# Nanobody design against ribosomal protein bL9

The target was large ribosomal subunit protein bL9 from Planctomycetota.

Target sequence: MKTIELLLLETVDNLGIVGDVVKVKPGFARNYLLPHGIAVPPTPEMVEELAAKRAEEAARLAKLAEEQKAMVEKLEGFELTVERSANENGLLYGGVSQHEIALALQAEGFAIDDRHVRIGDQIKRLDAYDIPIVLNKELKTEIKLWVVSDDPSVQAVEEDEPAEEQAEGGEEAVAEGEESAEAVTADAE

Starting nanobody, numbered sequentially along the chain: QVQLQESGGGLVQAGGSLRLSCAASGSDFKYYYKGWYRQAPGKEREFVAGITWDGSTFYADSVKGRFTISRDNAKNTVYLQMNSLKPEDTAVYYCAVADDDLSVALFIYGEGIDYWGQGTQVTVSS

In silico complex, binder last:
């Protein structure tokens, strides 16, 4: 296959960093890299002129990779809880999207964008999920997401309280909004 | 690690329709850039259609309005619905995936593709 060599004037992910001489297919060069000013034909003078910028970019990327690796280590197995409304079968009225998961992680101090949260469809049921977090091919992990009911009557229906008069109807107590499925609470009083 | 198998090709008259499928093995299929390329005899492989991890679609100019890419993450499958087929669409069609956060331009020009399918023949007679 025929390739040509071009000098990158800027970093292109999965191709090279600024100052690299890369081998690319002629069509990619002619229709994208050259017209957009991303690369030029290499000369020894320009390669040397960009050598310092290449070294700076390499150092910057190395530092970024270390920071991302440290973040991924903290994320591994991280437990995130979200509260949602659900029906009696545990089906959410509104799903949990990748955006909502990313915002929850950002609130915990993680620099995670929507694109890093790799779920195919919104989450629609109360349950626990393993959520892939992918920064790149080399930095992937999972978090544990707990989707729990925001309805305290579901959680705290420890009653049917009986109380003495309960024999006929029944009555009361619920833990607030932490986990589990919803329940319908009847107010007999 | 990922294996891709295309199906749905065949012979069809101009103006007809075909639907291609690409089934993938591998737990990470839903996280890939996925797409279709084609190669006519004597020509280089060229981009046809792509879909990103979040469901956004993009197409080569020559197929816009006629072809539709879609996916079914539960079945680890990507589809290409081809309508209003022309003899110029005759080619071997390849499924392709990339498991990295590429720019759309890199995917369109075939840079950074991680896995290719075996190909399925589509022949459009006049």
């Amino acid at each position: 296959m025929k390739t040509i060599e071009l000098l990158l004037l800027e970093t292109v992910d999965n191709l090279g960093i600024v100052g690299d001489v890369v081998k690319v297919k002629p069509g990619f060069a002619r229709n994208y890299l050259l017209p957009h000013g991303i690369a030029v034909p290499p000369t020894p003078e320009m390669v040397e002129e960009l050598a310092a910028k290449r070294a700076e970019e390499a150092a910057r990327l190395a530092k970024l990779a270390e920071e991302q690796k440290a973040m991924v280590e903290k994320l591994e197995g991280f437990e995130l809880t979200v509260e949602r409304s659900a029906n009696e079968n545990g089906l959410l009225y509104g799903g949990v999207s990748q955006h909502e998961i990313a915002l929850a992680l950002q609130a915990e101090g993680f620099a995670i964008d929507d694109r890093h949260v790799r779920i195919g469809d919104q989450i629609k049921r109360l349950d626990a999920y393993d959520i892939p977090i992918v920064l790149n091919k080399e930095l992937k992990t999972e978090i544990k997401l707990w989707v729990v009911s925001d309805d305290p009557s579901v959680q705290a229906v420890e009653e049917d309280e009986p109380a003495e008069e309960q024999a006929e109807g029944g009555e009361e107590a619920v833990a607030e909004g932490e986990e589990s499925a919803e329940a319908v609470t009847a107010d007999a009083e | 690690q990922v294996q891709l198998q295309e199906s749905g090709g065949g012979l069809v008259q101009a103006g007809g329709s075909l639907r291609l499928s690409c089934a993938a093995s591998g737990s990470d299929f839903k996280y890939y850039y996925k797409g279709w390329y084609r190669q006519a005899p004597g020509k280089e492989r060229e981009f046809v259609a792509g879909i990103t991890w979040d469901g956004s679609t993009f197409y080569a100019d020559s197929v816009k309005g006629r072809f539709t890419i879609s996916r079914d993450n539960a079945k680890n499958t990507v589809y290409l619905q081809m309508n209003s087929l022309k003899p110029e669409d005759t080619a071997v069609y390849y499924c392709a995936v990339a498991d990295d956060d590429l720019s759309v331009a890199l995917f369109i020009y075939g840079e950074g593709i991680d896995y290719w399918g075996q190909g399925t023949q589509v022949t459009v007679s006049s």

Every structure and effect described here was predicted, and none came from a binding measurement.

## The CDR3 loop

Trial 1 introduced D100Q, D101F and G110D, and the variant outperformed the starting nanobody in silico. Binder Asp100 had formed a salt bridge with target Lys137, whereas Gln100 hydrogen-bonded to target Arg118 and the backbone of Arg115. Binder Asp101 had only grazed the target. Phe101 lay against target His116, Val134, Leu135 and Asn136, a partly nonpolar patch that probably suited a ring better than a carboxylate, and its backbone bonded to target Asn14. Binder Asp110 added a salt bridge and a backbone hydrogen bond with target Lys25. No mutation could be credited alone, and all three entered the baseline, the best design so far.

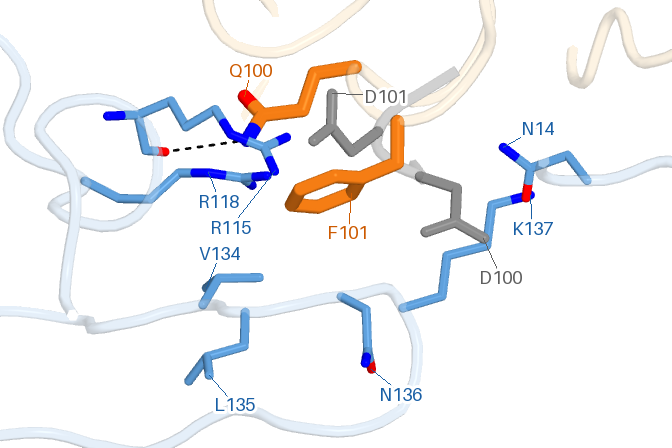
D101F and D100Q near target Asn14, Arg115, Arg118 and Val134 to Lys137, with old side chains gray, new ones orange and target residues blue. Throughout, dashed lines are the polar contacts of just the one model drawn; the description keeps to bonds found in a majority of the models.

Trial 2, with L102K and Y109L, gave a far poorer predicted binder. Binder Tyr109 had rested on target Gly27, Phe28, Asn31 and Tyr32, while Leu102 had only brushed target Asn14. The variant could not be placed reliably, so there were no new contacts to compare. Removing an aromatic ring from that helical surface was a plausible cause.

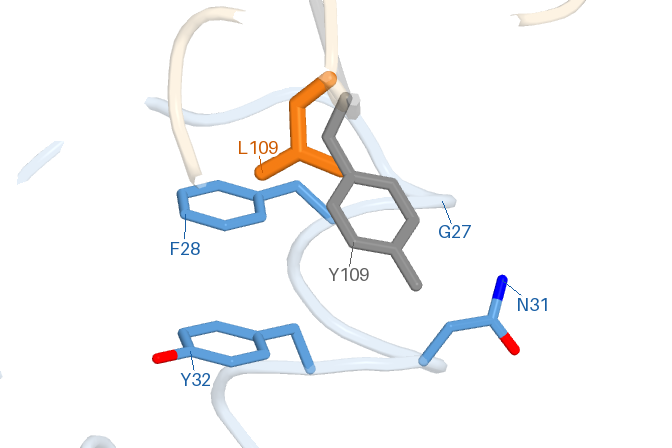
Y109L beside target Gly27, Phe28, Asn31 and Tyr32, with the variant laid onto the baseline pose.

## CDR1 and the target loops at Gly120 and Asp13

In trial 3, K30L and Y31W produced a better predicted binder. Binder Lys30 had hydrogen-bonded to the target backbone at Ile119 and Gly120, and Tyr31 had done so at Arg118 and Ile119. Those bonds gave way to packing, with Leu30 against target Gly120 and Trp31 across target Arg118 and Ile119. Covering this loop with nonpolar surface may have been worth more than hydrogen bonds that compete with water. Both mutations were carried forward.

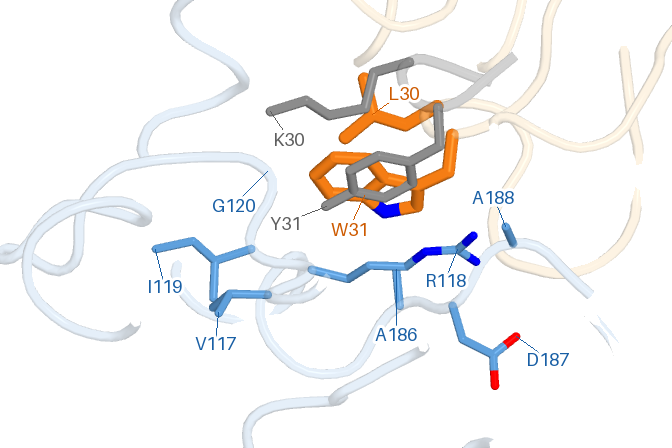
Y31W and K30L with target Val117 to Gly120 and Ala186 to Ala188.

Trial 4 combined Y33N with S103Q and outperformed the baseline in silico. Binder Ser103 had made no lasting contact, but the longer Gln103 reached target Asp13 and hydrogen-bonded to its backbone. Binder position 33 had no steady partner before or after. The pose shifted, and binder Phe101 lost its backbone bond to target Asn14. The added reach offered the simplest explanation, although Y33N could have acted indirectly. Both mutations joined the baseline.

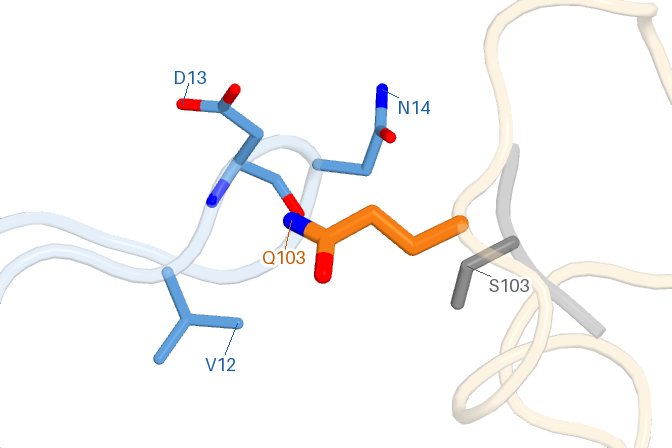
S103Q beside target Val12, Asp13 and Asn14.

## The Val134 patch, the Phe28 helix and nearby loops

With L30Y, F101Y and Y109F, trial 5 underperformed in silico. Binder Tyr30 only skimmed target Gly120, where leucine had packed. Tyr101 gained hydrogen bonds to target Asn14 and the backbone of Val134 and Leu135, but no longer packed against Val134 or Asn136. Binder Phe109 still covered the target helix. The pose shifted and binder Gln103 lost its bond to target Asp13, so the new hydrogen bonds apparently did not repay the losses.

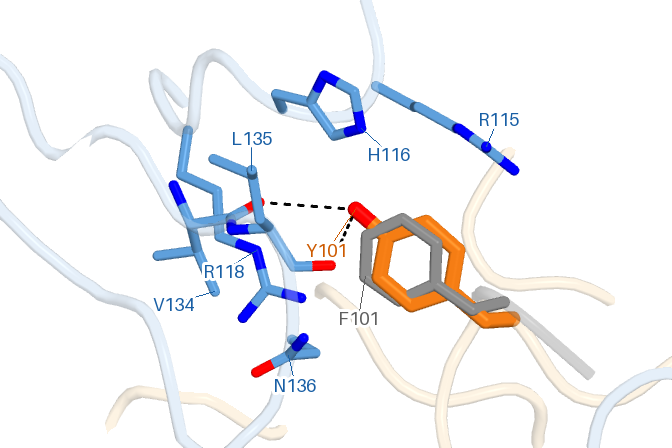
F101Y among target Arg115, His116, Arg118 and Val134 to Asn136.

Trial 6 paired L30F with Y109L and was a much poorer predicted binder than the baseline. Binder Phe30 lost steady contact with target Gly120, and Leu109 kept target Phe28 and Tyr32 but not Asn31. In the shifted pose, binder Gln103 lost its bond to target Asp13, Leu106 left target Asn14, and Glu111 left target Val24. A smaller side chain at 109 may have unsettled the surrounding loop.

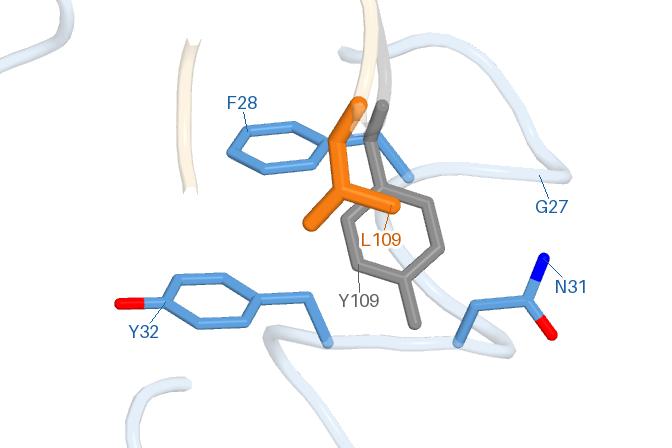
Y109L against target Gly27, Phe28, Asn31 and Tyr32.

The L102R and Q103N variant of trial 7 underperformed in silico. Binder Leu102 had leaned on target Asn14, which Arg102 hardly touched. Asn103 made a backbone hydrogen bond to target Asn14 in place of glutamine's contacts with Asp13, perhaps because its side chain was one carbon shorter. The pose also moved, breaking the salt bridge between binder Asp114 and target Lys137.

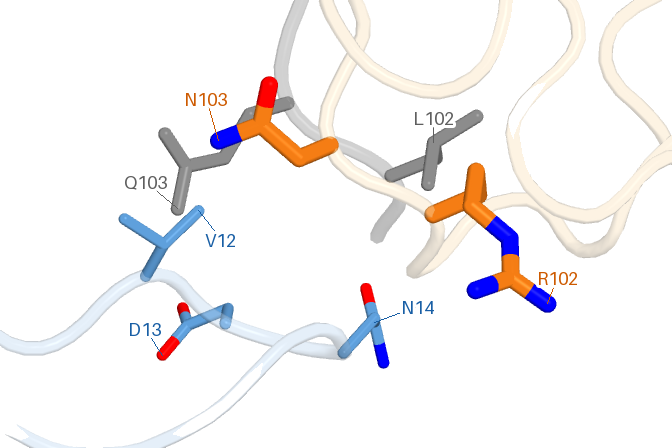
Q103N and L102R next to target Val12, Asp13 and Asn14.

Trial 8 made D28I and Y109I, and the result was a far poorer predicted binder. Binder Asp28 had lacked a steady target contact, whereas Tyr109 had spanned target Phe28, Asn31 and Tyr32. No dependable pose emerged. Branched isoleucine may have been a poor substitute for a flat ring, though an indirect effect of D28I remained possible.

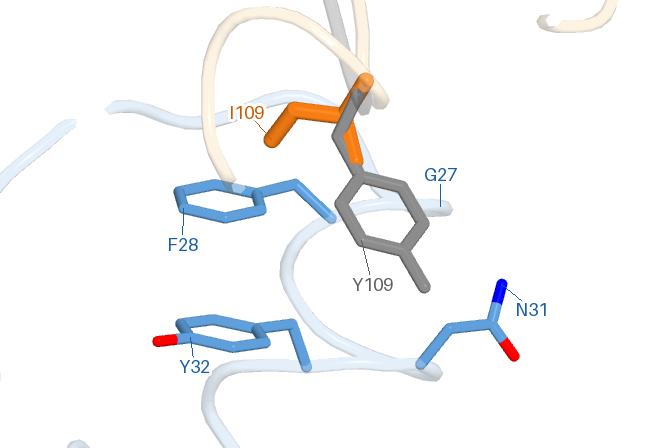
Y109I near target Gly27, Phe28, Asn31 and Tyr32, with the variant superimposed on the baseline pose.

In trial 9, F101L, L102F and E111G underperformed by a wide margin in silico. Binder Leu101 retained target Arg115, His116 and Val134 but lost Leu135 and Asn136. Phe102 met target Asn136 and Lys137 and bonded through its backbone to Asn14. Binder Glu111 had lain along target Val24, Lys25 and Phe28, bonding to the Lys25 backbone, and glycine kept none of this. The nanobody adopted a different pose, possibly because two separate footholds were reduced together.

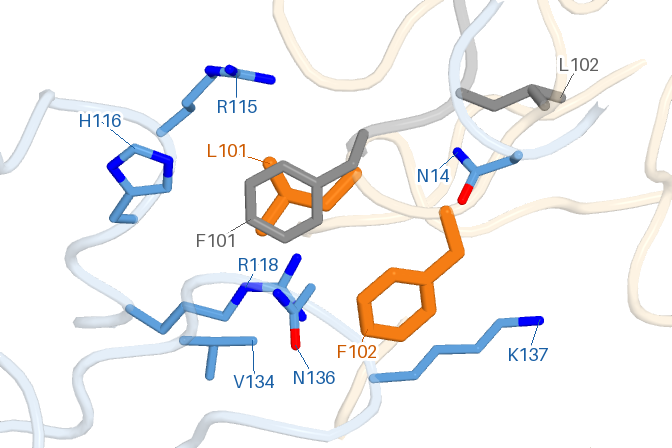
F101L and L102F with target Asn14, Arg115, His116, Val134, Asn136 and Lys137.

L30K and Y109T made trial 10 a much poorer predicted binder. The restored binder Lys30 touched target Gly120 and bonded to its backbone, but Thr109 reached only Phe28 on the target helix. As the pose shifted, binder Glu111 lost its packing with target Val24 and Lys25, and Gln103 its bond to target Asp13. The resemblance to trial 6 suggested that a ring at 109 helped seat the rest of CDR3.

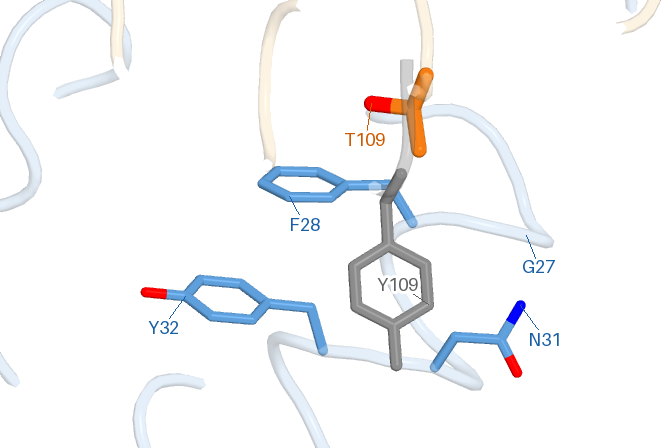
Y109T facing target Gly27, Phe28, Asn31 and Tyr32.

## Target Lys25, Arg118 and Lys137

Trial 11 carried D99L, D110Y and E111K and greatly underperformed in silico. Binder Asp99 had sat against target Lys137, while Asp110 and Glu111 had both engaged target Lys25. The variant had no trustworthy pose to inspect. Removing three acids near target lysines, and adding a positive charge, probably spoiled the electrostatic match.

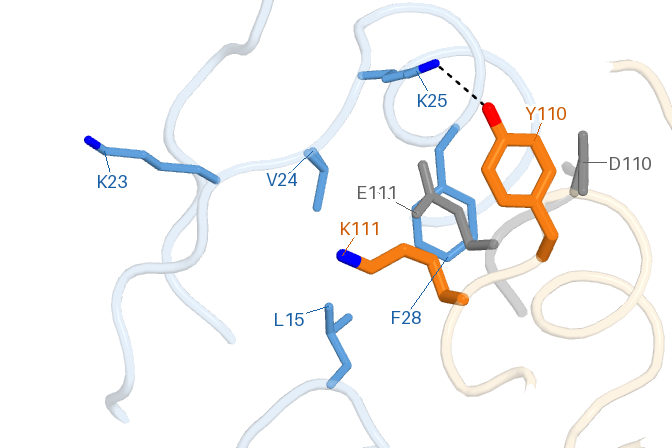
E111K and D110Y with target Leu15, Lys23, Val24, Lys25 and Phe28.

For trial 12, Y32W and Q100E yielded a poorer predicted binder. Binder position 32 made no steady contact with either side chain. Glu100 formed a salt bridge with target Arg118, replacing glutamine's hydrogen bonds to that residue and the Arg115 backbone. In the shifted pose, binder Asp99 gained a salt bridge with target Lys137, but Phe101 came off target His116. Extra charge pairs were not enough, perhaps because a carboxylate cannot donate a hydrogen bond to a backbone carbonyl as an amide can.

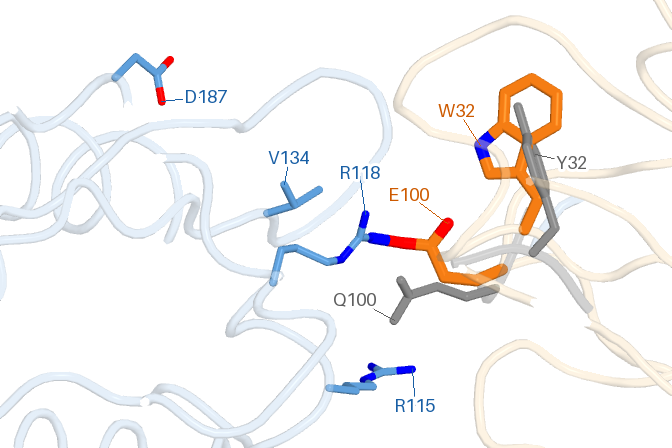
Q100E and Y32W with target Arg115, Arg118, Val134 and Asp187.

## CDR3 packing and the edge of CDR1

Trial 13 brought together F101Y, A105M and L106V, which underperformed heavily in silico. Binder Tyr101 again bonded to the backbone of target Val134 while losing packing against Val134 and Asn136. Met105 touched target Tyr32 as alanine had, and the shorter Val106 kept target Phe28 but lost Asn14. The pose shifted, costing binder Gln103 its bond to target Asp13 and Glu111 its contact with target Val24. Looser packing at several points was a likely cause.

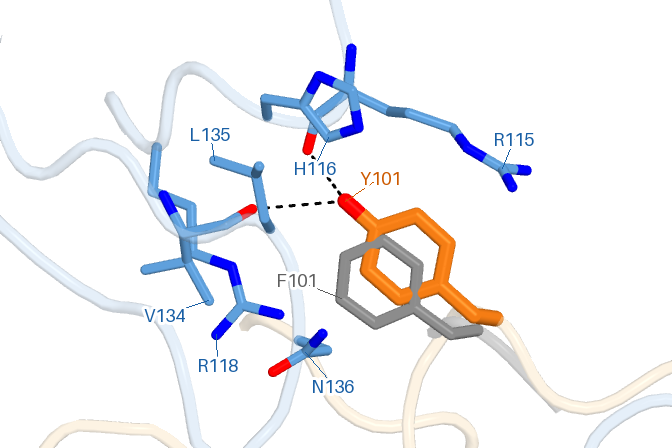
F101Y beside target Arg115, His116, Arg118, Val134, Leu135 and Asn136.

With S27M, D28E and D99T, trial 14 was a far poorer predicted binder. Binder positions 27 and 28 had no steady contacts before or after, and Thr99 lost aspartate's contact with target Lys137. The pose moved, and binder Gln100 lost its bonds to target Arg115 and Arg118, while Phe101 left target His116. Asp99 may therefore have helped position the binder residues that followed it.

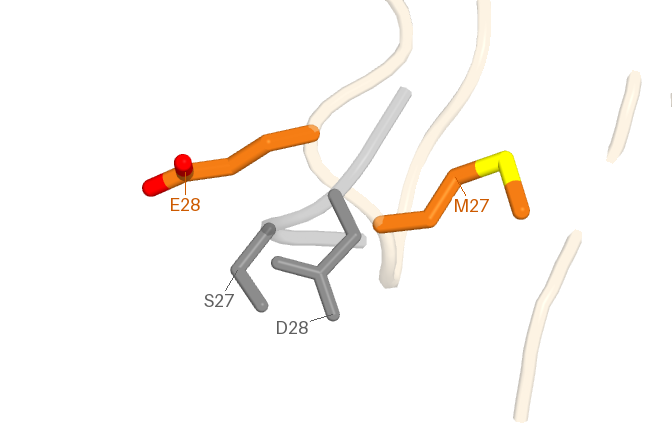
D28E and S27M, with the old binder laid onto the new pose and no target residue near enough to draw.

Trial 15, Y109F with E111M, underperformed the baseline in silico. Binder Phe109 kept target Phe28, Asn31 and Tyr32 and added Gly27 in a shifted pose. Met111 still lay along target Val24, Lys25 and Phe28 but lacked glutamate's bond to the Lys25 backbone. Because the packing survived, the missing polar groups, whether the carboxylate or the tyrosine hydroxyl, were plausible causes.

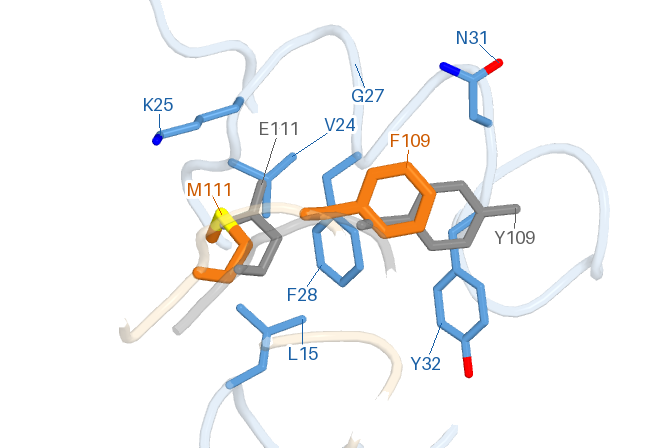
Y109F and E111M with target Val24, Lys25, Gly27, Phe28, Asn31 and Tyr32.

In trial 16, D28F and D99S gave a much poorer predicted binder. Binder Phe28 made only glancing contact with target Arg118, and Ser99 scarcely reached target Lys137, where aspartate had packed. The pose shifted, but these small contact changes did not explain so large a drop. Losing two negative charges near basic target residues may have contributed.

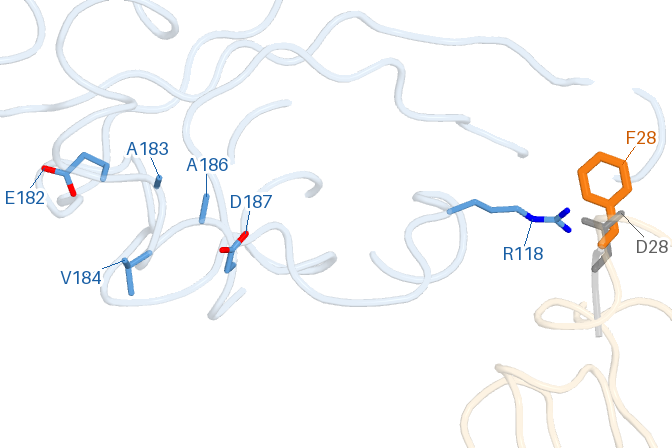
D28F with target Arg118, Glu182 to Val184, Ala186 and Asp187.

Trial 17 introduced S27L, L106S and D114E and underperformed severely in silico. Binder position 27 still had no steady contact, and Glu114 preserved the salt bridge with target Lys137. Binder Leu106 had bridged target Asn14 and Phe28, whereas Ser106 only grazed Phe28. With the shift in pose, binder Leu102 left target Asn14 and Gln103 lost its bond to target Asp13. Lost nonpolar bulk at 106 seemed the likeliest cause, in line with trial 13.

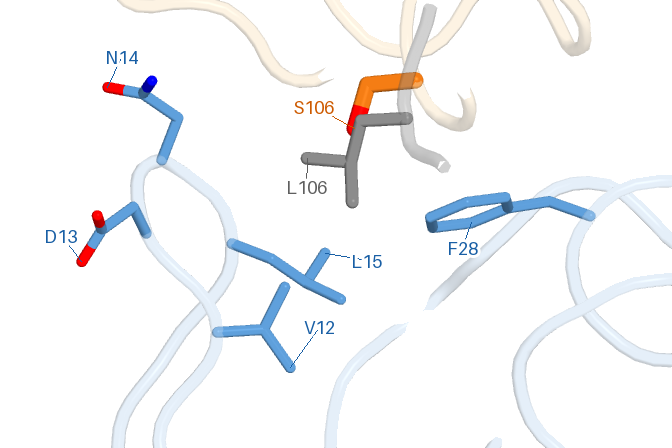
L106S near target Val12 to Leu15 and Phe28.

## The whole interface

The best design came from trial 4 and carried K30L, Y31W, Y33N, D100Q, D101F, S103Q and G110D. It was a far better predicted binder than the starting nanobody, with moderate confidence in its modelled interface.

Final sequence: QVQLQESGGGLVQAGGSLRLSCAASGSDFLWYNKGWYRQAPGKEREFVAGITWDGSTFYADSVKGRFTISRDNAKNTVYLQMNSLKPEDTAVYYCAVADQFLQVALFIYDEGIDYWGQGTQVTVSS

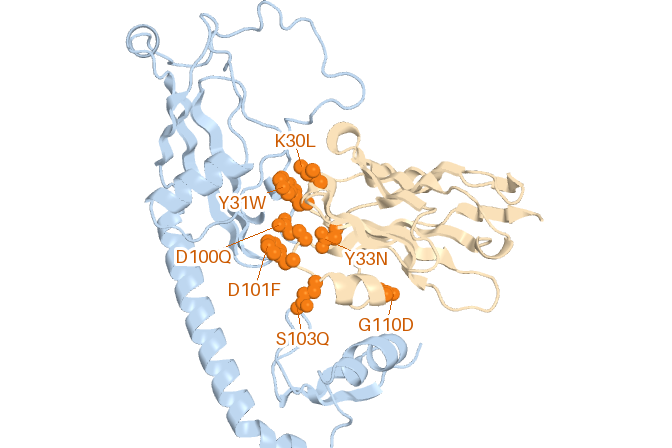
The final complex, with the target pale blue, the nanobody pale orange and side chains that differ from the start as orange spheres.

The predictions favored a binder whose CDR3 carried most of the interface, although every trial combined mutations, so each preference was an inference. Two aromatic residues stood out: Phe101 on the target patch formed by Arg115, His116 and Val134 to Asn136, and Tyr109 on the target helix around Phe28. Between them, leucines at binder positions 102 and 106 covered target Asn14, with Leu106 also reaching target Phe28. In CDR1, Leu30 and Trp31 supplied nonpolar cover for target Arg118 to Gly120.

Around that packing, the predictions favored glutamines at binder positions 100 and 103, long enough to bond to the target backbone at Arg115 and Asp13. They also favored acids facing the target's lysines, with binder Asp110 and Glu111 at Lys25, and binder Asp99 and Asp114 at Lys137.

The changes most worth avoiding were a nonaromatic residue at binder position 109, a smaller one at 106, and replacement of Asp99, all of which appeared only in far poorer predicted binders. The same held for changes to binder Ser27 and Asp28, but these had no steady contacts and were always mutated alongside one of those three positions. Variants with Tyr101 or Glu100 also underperformed in silico, suggesting that a new hydrogen bond or salt bridge was a poor trade when existing packing was lost.